Substitutions in a nanobody directed at a VRR-NUC domain protein

The target is a VRR-NUC domain-containing protein from Tersicoccus sp. Bi-70.

Target sequence: MLAWPEAELQSNVVALVKALRGRYFHVYDSRRSVPGYPDLHVWFPNCRHPVGLFRELKTERGRLSDEQAVIIEQFRACGYDVGVWRPRDWVSGRIQNELREAAR

Starting nanobody, numbered sequentially along the chain: QVQLVESGGGLVQAGGSLRLSCAVSGRTGSLFSAGWFRQAPGKEREFVATINLLFDETLYADSVKGRFTISRDTAKNMVFLQMNSLKIEDTALYYCAVGYGIRLTGAGSESRYAYWGQGTQVTVSS

This is the structural model for those sequences.
């Protein structure tokens, strides 16, 4: 079990996105944006994974707010690739696999 | 889960060279950093060198910069430390370590490494 804060998870995810030649947008100050909007949007210019991925980054014990849960559900209903990433998803290789597949 | 075995230590004269190897086995697919640390008798373990396994970016302790080179062989799951122009103060037990994170940090970075080898002794004589 990895005791990473969100910032550590974010920095490792962003490093991998760059290595895969992807692009990203990250919300630095959620207080100035719509509550619950996903922290991270990743896309790849080849457009084989249209729109890209939206991901909420959490610590192992971090909980989704009600606003986050609502927006995630709405994004999923609209067919967007949205989800939650935690440090355990890095250790298991899930994050890396999802990014590599999106970058293909 | 992950095991590390260092080799290549030994006795060498000052000014000489030595190459350390670290064989990494087990579940390695999520490991993105490797490093070398050393501990002389009566001293705290200190950072020597680290490498980012995705980009091959490196970071060295000031005391070894220009003399030591960290490298890796991905196909063989090996990490190396080439040590040139060895000095008596380089005498220490050298440890290989690997971790999950991709960010490189130097001194004080021990907690970023999840798995450690048992060490290989390097002794530099005058």
């Amino acid at each position: 079990m990895l005791a990473w804060p969100e910032a550590e998870l974010q920095s490792n995810v962003v490093a991998l996105v760059k290595a895969l030649r992807g692009r990203y947008f990250h919300v630095y100050d959620s207080r100035r944006s719509v509550p619950g909007y996903p922290d991270l949007h990743v896309w790849f210019p080849n457009c084989r994974h249209p729109v890209g991925l939206f991901r909420e980054l959490k610590t192992e014990r971090g909980r989704l707010s009600d606003e986050q849960a609502v927006i995630i559900e709405q994004f999923r209903a609209c067919g967007y690739d949205v989800g939650v990433w935690r440090p355990r998803d890095w250790v298991s290789g899930r994050i890396q696999n999802e990014l590599r597949e999106a970058a293909r | 889960q992950v095991q590390l075995v260092e080799s290549g230590g030994g006795l060498v004269q000052a000014g000489g060279s030595l190459r350390l190897s670290c064989a990494v086995s087990g579940r390695t697919g999520s490991l993105f950093s490797a490093g070398w640390f050393r501990q002389a008798p009566g001293k705290e373990r200190e950072f020597v060198a680290t490498i980012n396994l995705l980009f091959d970016e490196t970071l060295y302790a000031d005391s070894v910069k220009g003399r030591f080179t960290i490298s890796r062989d991905t196909a063989k799951n090996m990490v190396f430390l080439q040590m040139n122009s060895l000095k008596i103060e380089d005498t220490a037990l050298y440890y290989c370590a690997v971790g999950y994170g991709i960010r490189l940090t130097g001194a004080g970075s021990e907690s970023r490494y999840a798995y450690w080898g048992q060490g290989t002794q390097v002794t530099v004589s005058s």

All structures, and all gains or losses in binding described here, are computed predictions rather than measurements.

1. Arg27→His in CDR1 and Tyr100→Ala in CDR3 together are expected to hurt binding. In the parent, here the starting nanobody, Arg27 only grazes target Ser92, whereas Tyr100 packs against target Leu2, Trp4 and Val91 and hydrogen-bonds through its backbone to Trp90. The variant has no reliable pose. Losing the ring from that hydrophobic patch is the likelier cause.

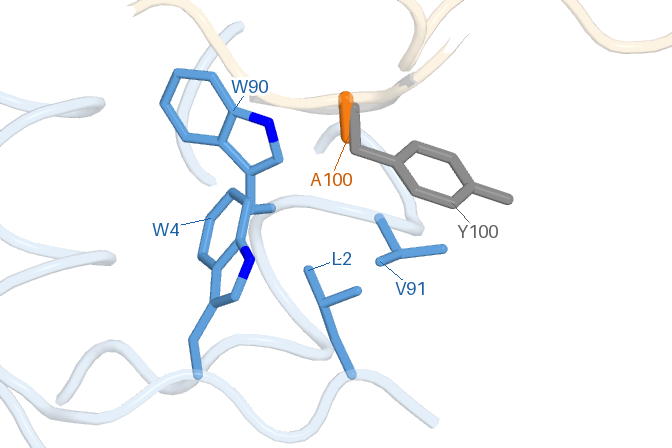
Tyr100→Ala overlaid on the parent's pose near Leu2, Trp4, Trp90 and Val91, with the old side chain gray, the new one orange and target residues blue. In every panel, a dashed line is a polar contact in that particular model; the discussion ignores those that don't recur across predictions.

2. The variant carrying Ser30→Asn in CDR1 and Ile102→Phe in CDR3 is expected to be a weaker binder. Ser30 of the parent hydrogen-bonds to the backbone of target Val91, while Ile102 rests on helical Asn12 and Ala15 and makes a backbone hydrogen bond to Asn12. A phenyl ring may fit this helix poorly, but the variant cannot be placed with confidence.

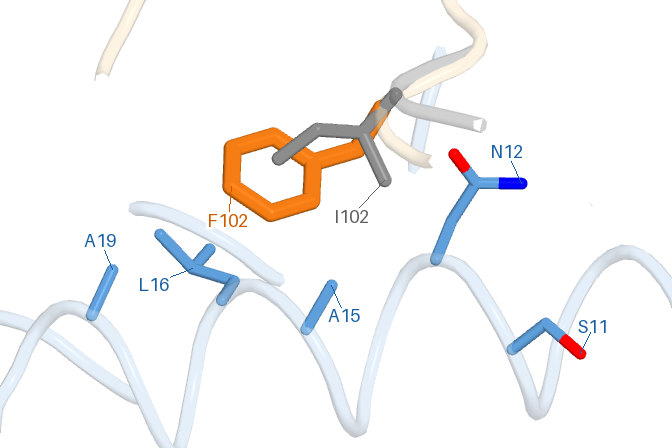
Ile102→Phe beside target Ser11, Asn12, Ala15, Leu16 and Ala19.

3. Combining Phe55→Tyr in CDR2 with Tyr100→Thr is expected to hurt. The parent's Phe55 covers target Ala15 and Ala19, whose methyl groups offer a hydroxyl no partner, and threonine is probably too short to replace the ring at 100. Either could account for the lack of a dependable pose.

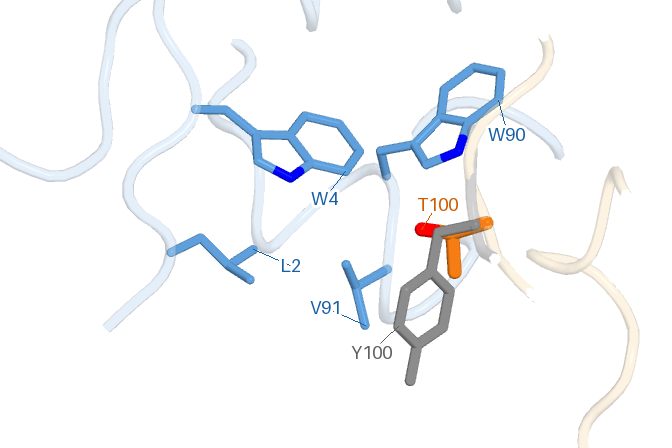
Tyr100→Thr with target Leu2, Trp4, Trp90 and Val91.

4. With Phe32→Asn in CDR1 and Leu54→Thr in CDR2, a weaker binder is expected. Phe32 packs on target Trp90 and Gln96 in the parent, and Leu54 on target Leu16 and Ala19. Both replacements are smaller and more polar, which plausibly reduces hydrophobic burial, though the variant's position on the target is unresolved.

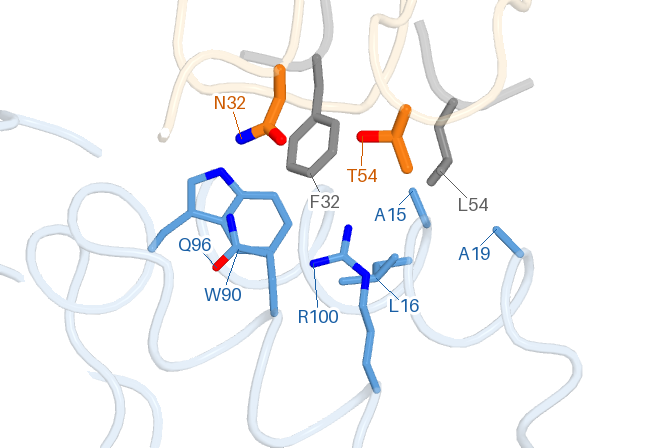
Phe32→Asn and Leu54→Thr near target Leu16, Ala19, Trp90 and Gln96.

5. Phe32→Tyr together with Arg103→Val in CDR3 is expected to help. Tyr32 keeps the packing on target Trp90 and Gln96 and adds a hydrogen bond to Gln96. Position 103 gives up a salt bridge with target Glu8, and the valine instead packs on Ser11 and Asn12, with a backbone hydrogen bond to the latter. These gains apparently outweigh the loss of Leu54's packing on target Leu16 and Ala19, and of Ile102's on Asn12. The variant becomes the parent.

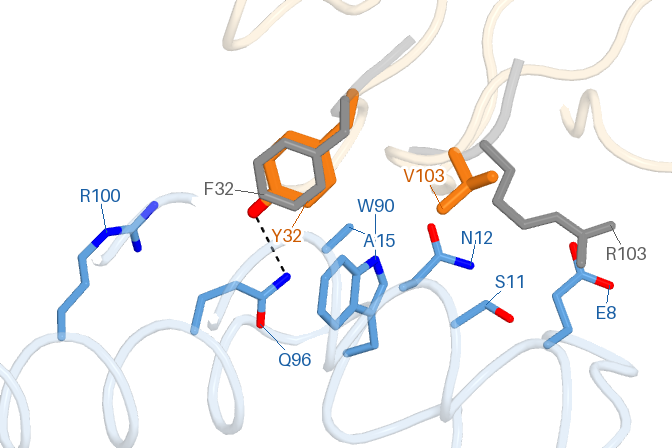
Arg103→Val and Phe32→Tyr with target Glu8, Ser11, Asn12, Trp90 and Gln96.

6. Ser33→Ala in CDR1 and Gly101→Phe in CDR3 give what is expected to be a stronger binder. Position 33 has no persistent target contact before or after. Like the glycine, Phe101 only brushes target Trp4 and Asn12, now also reaching Glu8. Elsewhere, the nanobody's Ser30 gains a hydrogen bond to target Gln96, while Tyr32 stops packing on it. These modest changes do not clearly explain the gain, although replacing glycine may stiffen the loop. Both substitutions are carried forward.

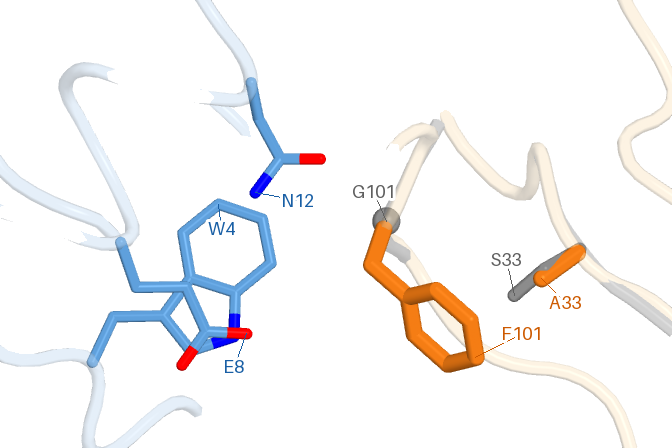
Gly101→Phe and Ser33→Ala, shown with target Trp4, Glu8 and Asn12.

7. Ser30→Glu paired with Tyr100→His is expected to hurt. The parent's Ser30 packs on target Val91 and hydrogen-bonds to Gln96 and the backbones of Trp90 and Val91; Glu30 only packs on Gly93. His100 retains target Leu2, Val91 and the backbone bond to Trp90 but loses Trp4. The smaller, more polar ring may suit this patch less well, though its effect cannot be separated from that of the glutamate.

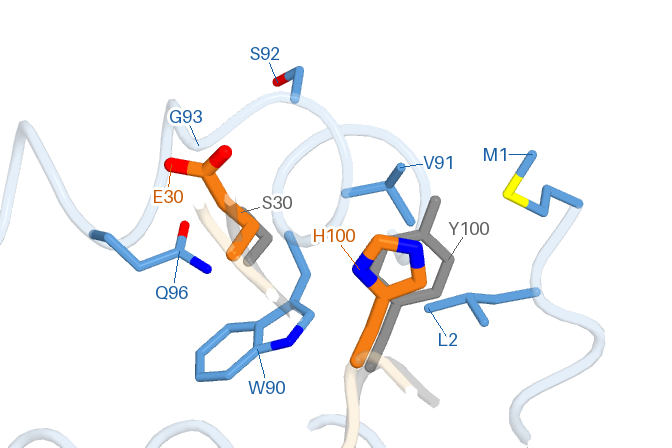
Ser30→Glu and Tyr100→His among target Leu2, Trp90, Val91, Gly93 and Gln96.

8. The variant with Tyr32→Trp and Tyr100→Lys is expected to be a much weaker binder. Tryptophan is bulkier and lacks the hydroxyl with which Tyr32 can bond to target Gln96, and lysine brings a charge to the nonpolar site around target Leu2 and Val91. No credible pose emerges, so these explanations rest on chemistry alone.

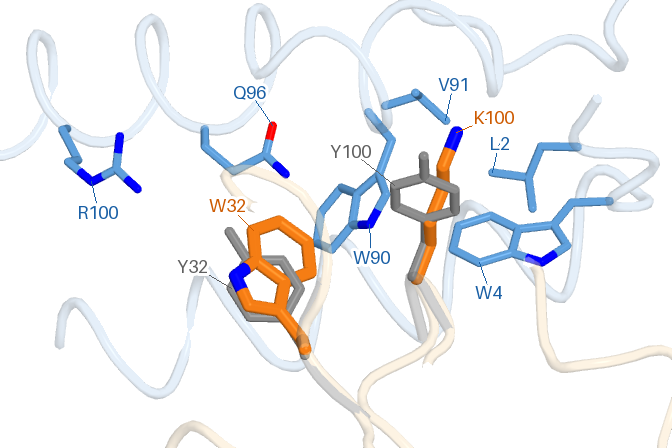
Tyr32→Trp and Tyr100→Lys overlaid on the parent's pose near target Leu2, Trp4, Trp90, Val91 and Gln96.

9. Tyr32→Leu and Phe101→Tyr are together expected to hurt considerably. Leucine offers no aromatic ring to target Trp90 and no side-chain hydrogen bond to Gln96. Position 101, only loosely in contact with target Trp4, Glu8 and Asn12 in the parent, gains a hydroxyl. The variant's placement is too uncertain to show which matters more.

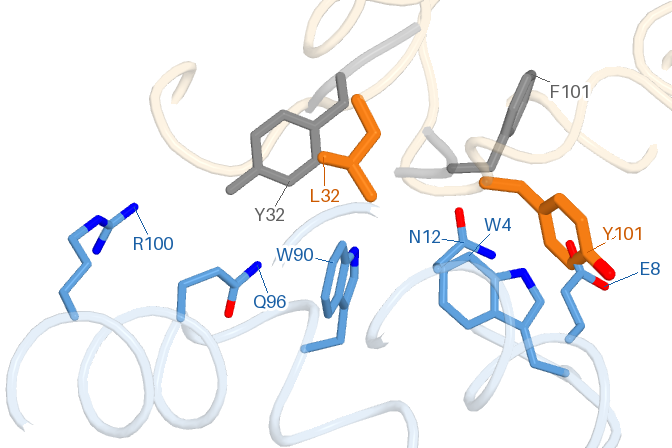
Phe101→Tyr and Tyr32→Leu overlaid on the parent's pose near target Trp4, Glu8, Asn12, Trp90 and Gln96.

10. From Tyr32→Asp with Tyr100→Trp, a far weaker binder is expected. Aspartate replaces the ring lying on target Trp90 with a short, charged group. Tryptophan keeps position 100 aromatic but may be too large for the space by target Leu2, Trp4 and Val91. The model yields no trustworthy arrangement in which to check either idea.

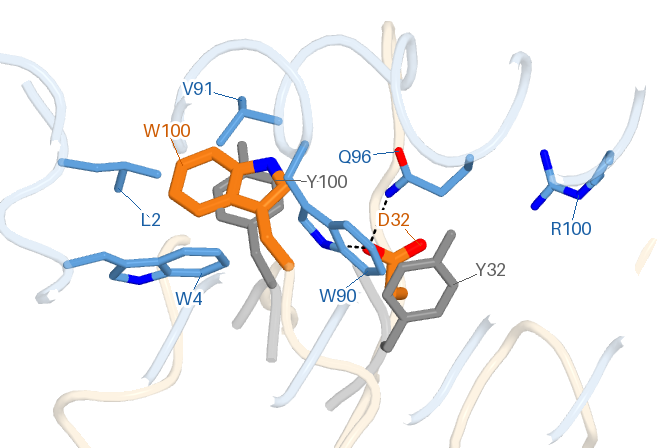
Tyr100→Trp and Tyr32→Asp with target Leu2, Trp4, Trp90, Val91 and Gln96.

11. Phe101→Leu plus Ile102→Val is expected to hurt substantially. Leu101 packs on target Trp4, Glu8 and Asn12, which phenylalanine only skims. However, the parent's Ile102 packs on target Ala15, Leu16 and Trp90, and the shorter valine retreats to Asn12, keeping its backbone bond there. The nanobody's Tyr100 also loses target Leu2, while Ser30 and Tyr32 trade their hydrogen bonds to Gln96 for bonds to the target's Gly93 backbone and Arg100, respectively. Tyr32 regains packing on Gln96, but the new contacts seem not to offset the lost hydrophobic ones.

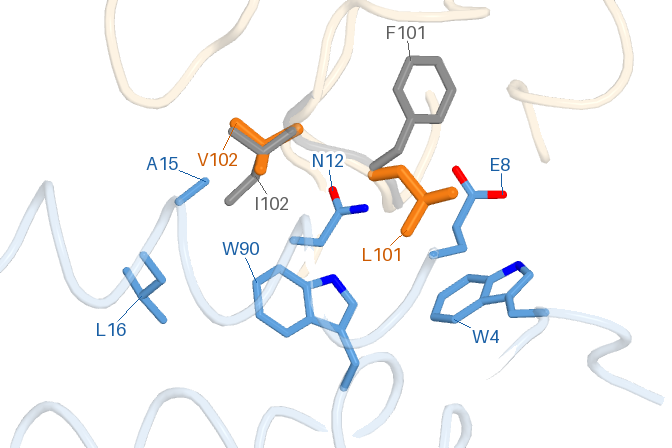
Ile102→Val and Phe101→Leu among target Trp4, Glu8, Asn12, Ala15, Leu16 and Trp90.

12. Ile102→Met with Val103→Ser is expected to make a much weaker binder. Met102 preserves the backbone bond to target Asn12 and the packing on Leu16 and Trp90, but loses Ala15. Ser103 makes only glancing contact with target Ser11 and Asn12 and lacks valine's backbone bond. Branched nonpolar side chains appear to fit this helix better.

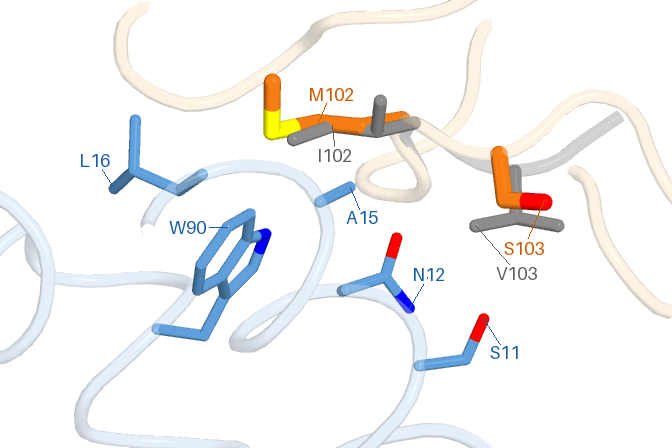
Ile102→Met and Val103→Ser against target Ser11, Asn12, Ala15, Leu16 and Trp90.

13. The pairing of Ser30→Ile and Tyr100→Asn is expected to hurt badly. Isoleucine has no hydroxyl to reproduce serine's hydrogen bonds around target Trp90, Val91 and Gln96, and asparagine offers little nonpolar surface to Leu2 and Trp4. The variant has no well-defined pose, and like the earlier ones lacking Tyr100, it may suffer from losing that ring.

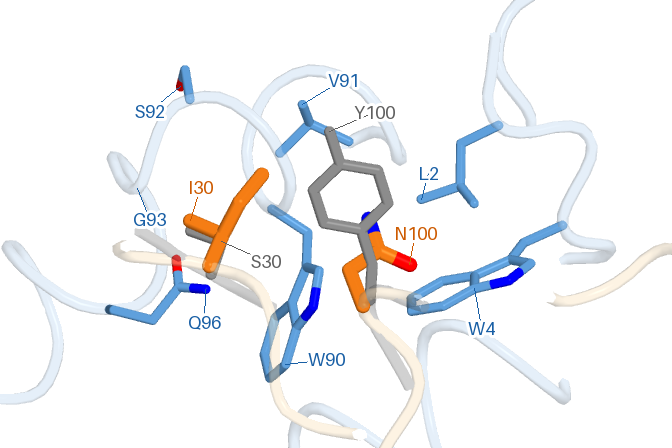
Tyr100→Asn and Ser30→Ile overlaid on the parent's pose near target Leu2, Trp4, Trp90, Val91 and Gln96.

14. Ser30→Gln combined with Arg112→Lys in CDR3 is expected to help. Lys112 maintains arginine's salt bridge with target Glu8. Gln30 gives up serine's hydrogen bonds and its packing on target Val91, resting instead on Gly93, so the contacts do not explain the gain. They do suggest that serine's bonds are dispensable and, since Glu30 makes the same contact, that variant 7 suffers from His100 or from glutamate's charge. This variant is the new parent.

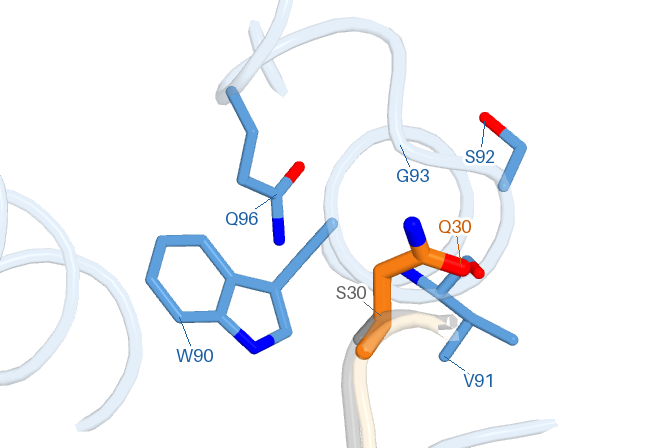
Ser30→Gln beside target Trp90, Val91, Ser92, Gly93 and Gln96.

15. The variant bearing Tyr100→Leu and Lys112→Gln is expected to be a far weaker binder. In the parent, Tyr100 packs on target Leu2 and Val91; leucine keeps Val91 and the backbone bond to Trp90 but loses Leu2. Neutral Gln112 exchanges the salt bridge with target Glu8 for a hydrogen bond to Trp4. Gln30 also leaves target Gly93 and Tyr32 loses its bond to Gln96, suggesting a wider loosening of the interface.

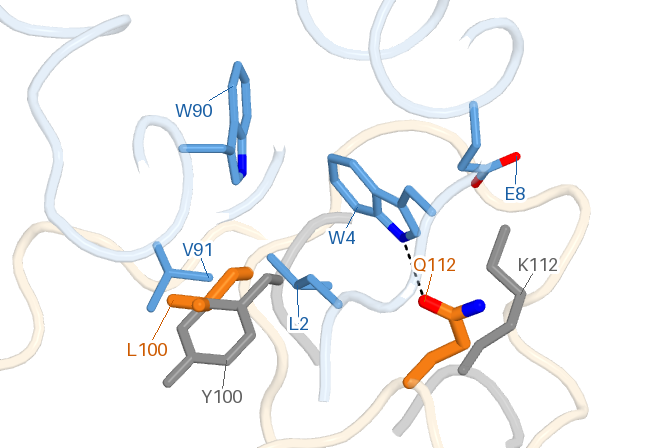
Tyr100→Leu and Lys112→Gln with target Leu2, Trp4, Glu8, Trp90 and Val91.

16. Tyr100→Glu alongside Ile102→Phe is expected to hurt greatly. Glutamate brings a charge to the site on target Leu2 and Val91, and phenylalanine may crowd the one that isoleucine fills among Ala15, Leu16 and Trp90. As with the earlier Phe102 variant, no pose can be assigned reliably.

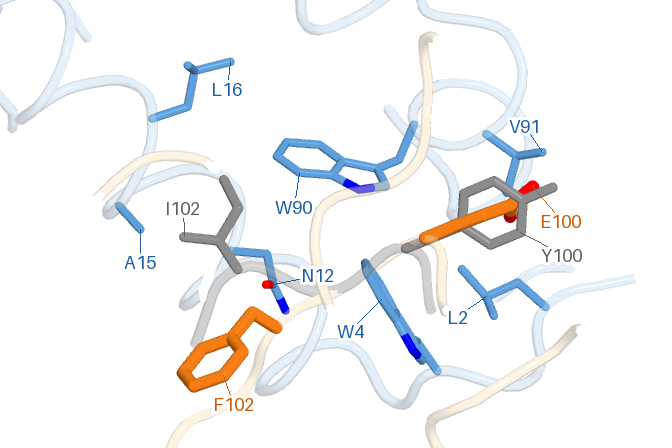
Ile102→Phe and Tyr100→Glu overlaid on the parent's pose near target Leu2, Ala15, Leu16, Trp90 and Val91.

17. Gln30→Met and Phe101→His produce what is expected to be a much weaker binder. Met30 extends the packing from target Gly93 to Val91 and Gln96. Phe101, which in this parent packs on target Trp4, gives way to a histidine that only lightly meets Trp4 and Asn12. The lost packing may matter, but Leu101 also packs there in an unfavorable variant, so touching Trp4 is no guarantee.

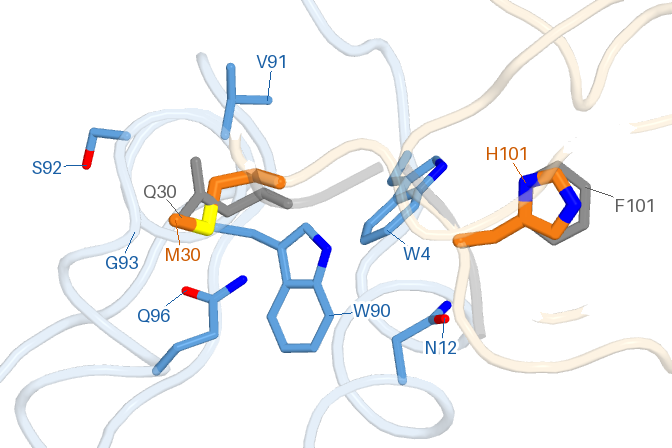
Gln30→Met and Phe101→His near target Trp4, Asn12, Val91, Gly93 and Gln96.

18. Phe55→Leu with Tyr100→Asp is expected to hurt severely. Leucine offers less surface than the ring that rests on target Ala19, and aspartate is a poor chemical match for Leu2 and Val91. The variant cannot be positioned confidently, and because both substitutions tried at 55 accompany a loss of Tyr100, their own cost is unknown.

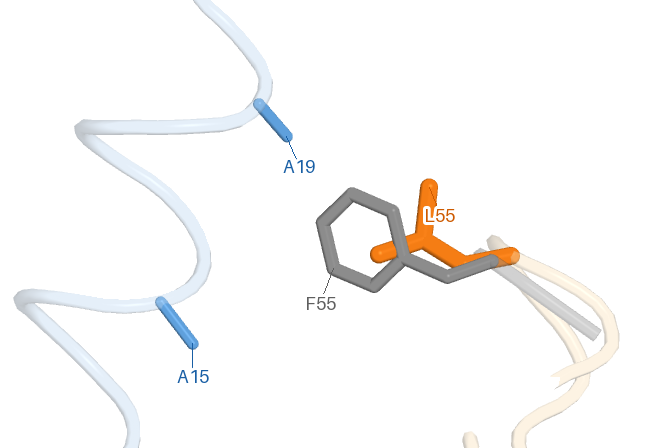
Phe55→Leu overlaid on the parent's pose beside target Ala15 and Ala19.

The best design is variant 14, which carries Ser30→Gln, Phe32→Tyr, Ser33→Ala, Gly101→Phe, Arg103→Val and Arg112→Lys. It is expected to be a much stronger binder than the starting nanobody, and its interface is predicted with moderate confidence.

Final sequence: QVQLVESGGGLVQAGGSLRLSCAVSGRTGQLYAAGWFRQAPGKEREFVATINLLFDETLYADSVKGRFTISRDTAKNMVFLQMNSLKIEDTALYYCAVGYFIVLTGAGSESKYAYWGQGTQVTVSS

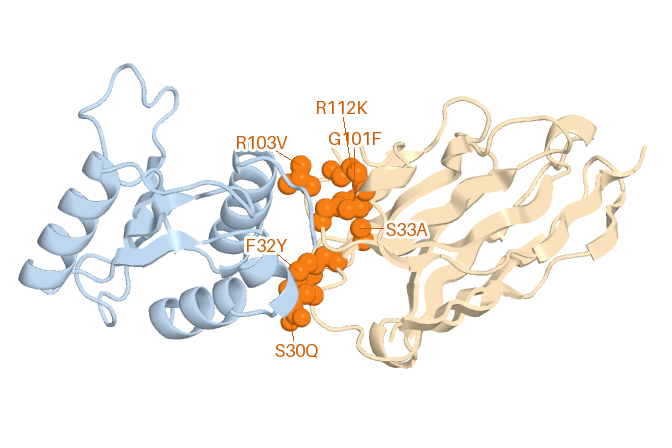
The whole final complex, with the target pale blue, the nanobody pale orange and side chains that differ from the start as orange spheres.

The predictions favor a binder whose CDR3 lays nonpolar side chains across the target's N-terminal loop and adjoining helices. Tyr100 covers target Leu2 and Val91, Phe101 meets Trp4, Ile102 fits among Ala15, Leu16 and Trp90, and a small branched Val103 sits on Ser11 and Asn12. Backbone hydrogen bonds from 100 to target Trp90, and from 102 and 103 to Asn12, support this packing. Around it, the predictions favor a positive charge at 112 facing target Glu8, and tyrosine at 32 to pack on Trp90 and hydrogen-bond to Gln96. Gln30 and Phe55 add contacts with target Gly93 and Ala19, though the evidence for needing those side chains is thinner.

The predictions argue against replacing Tyr100, whether with small, charged, aliphatic or other aromatic residues. They also disfavor reshaping Ile102, exchanging Tyr32 or Phe101, putting serine at 103 and neutralizing 112. Because every variant changes two positions, these preferences are inferred from pairs, and none is established for a substitution alone.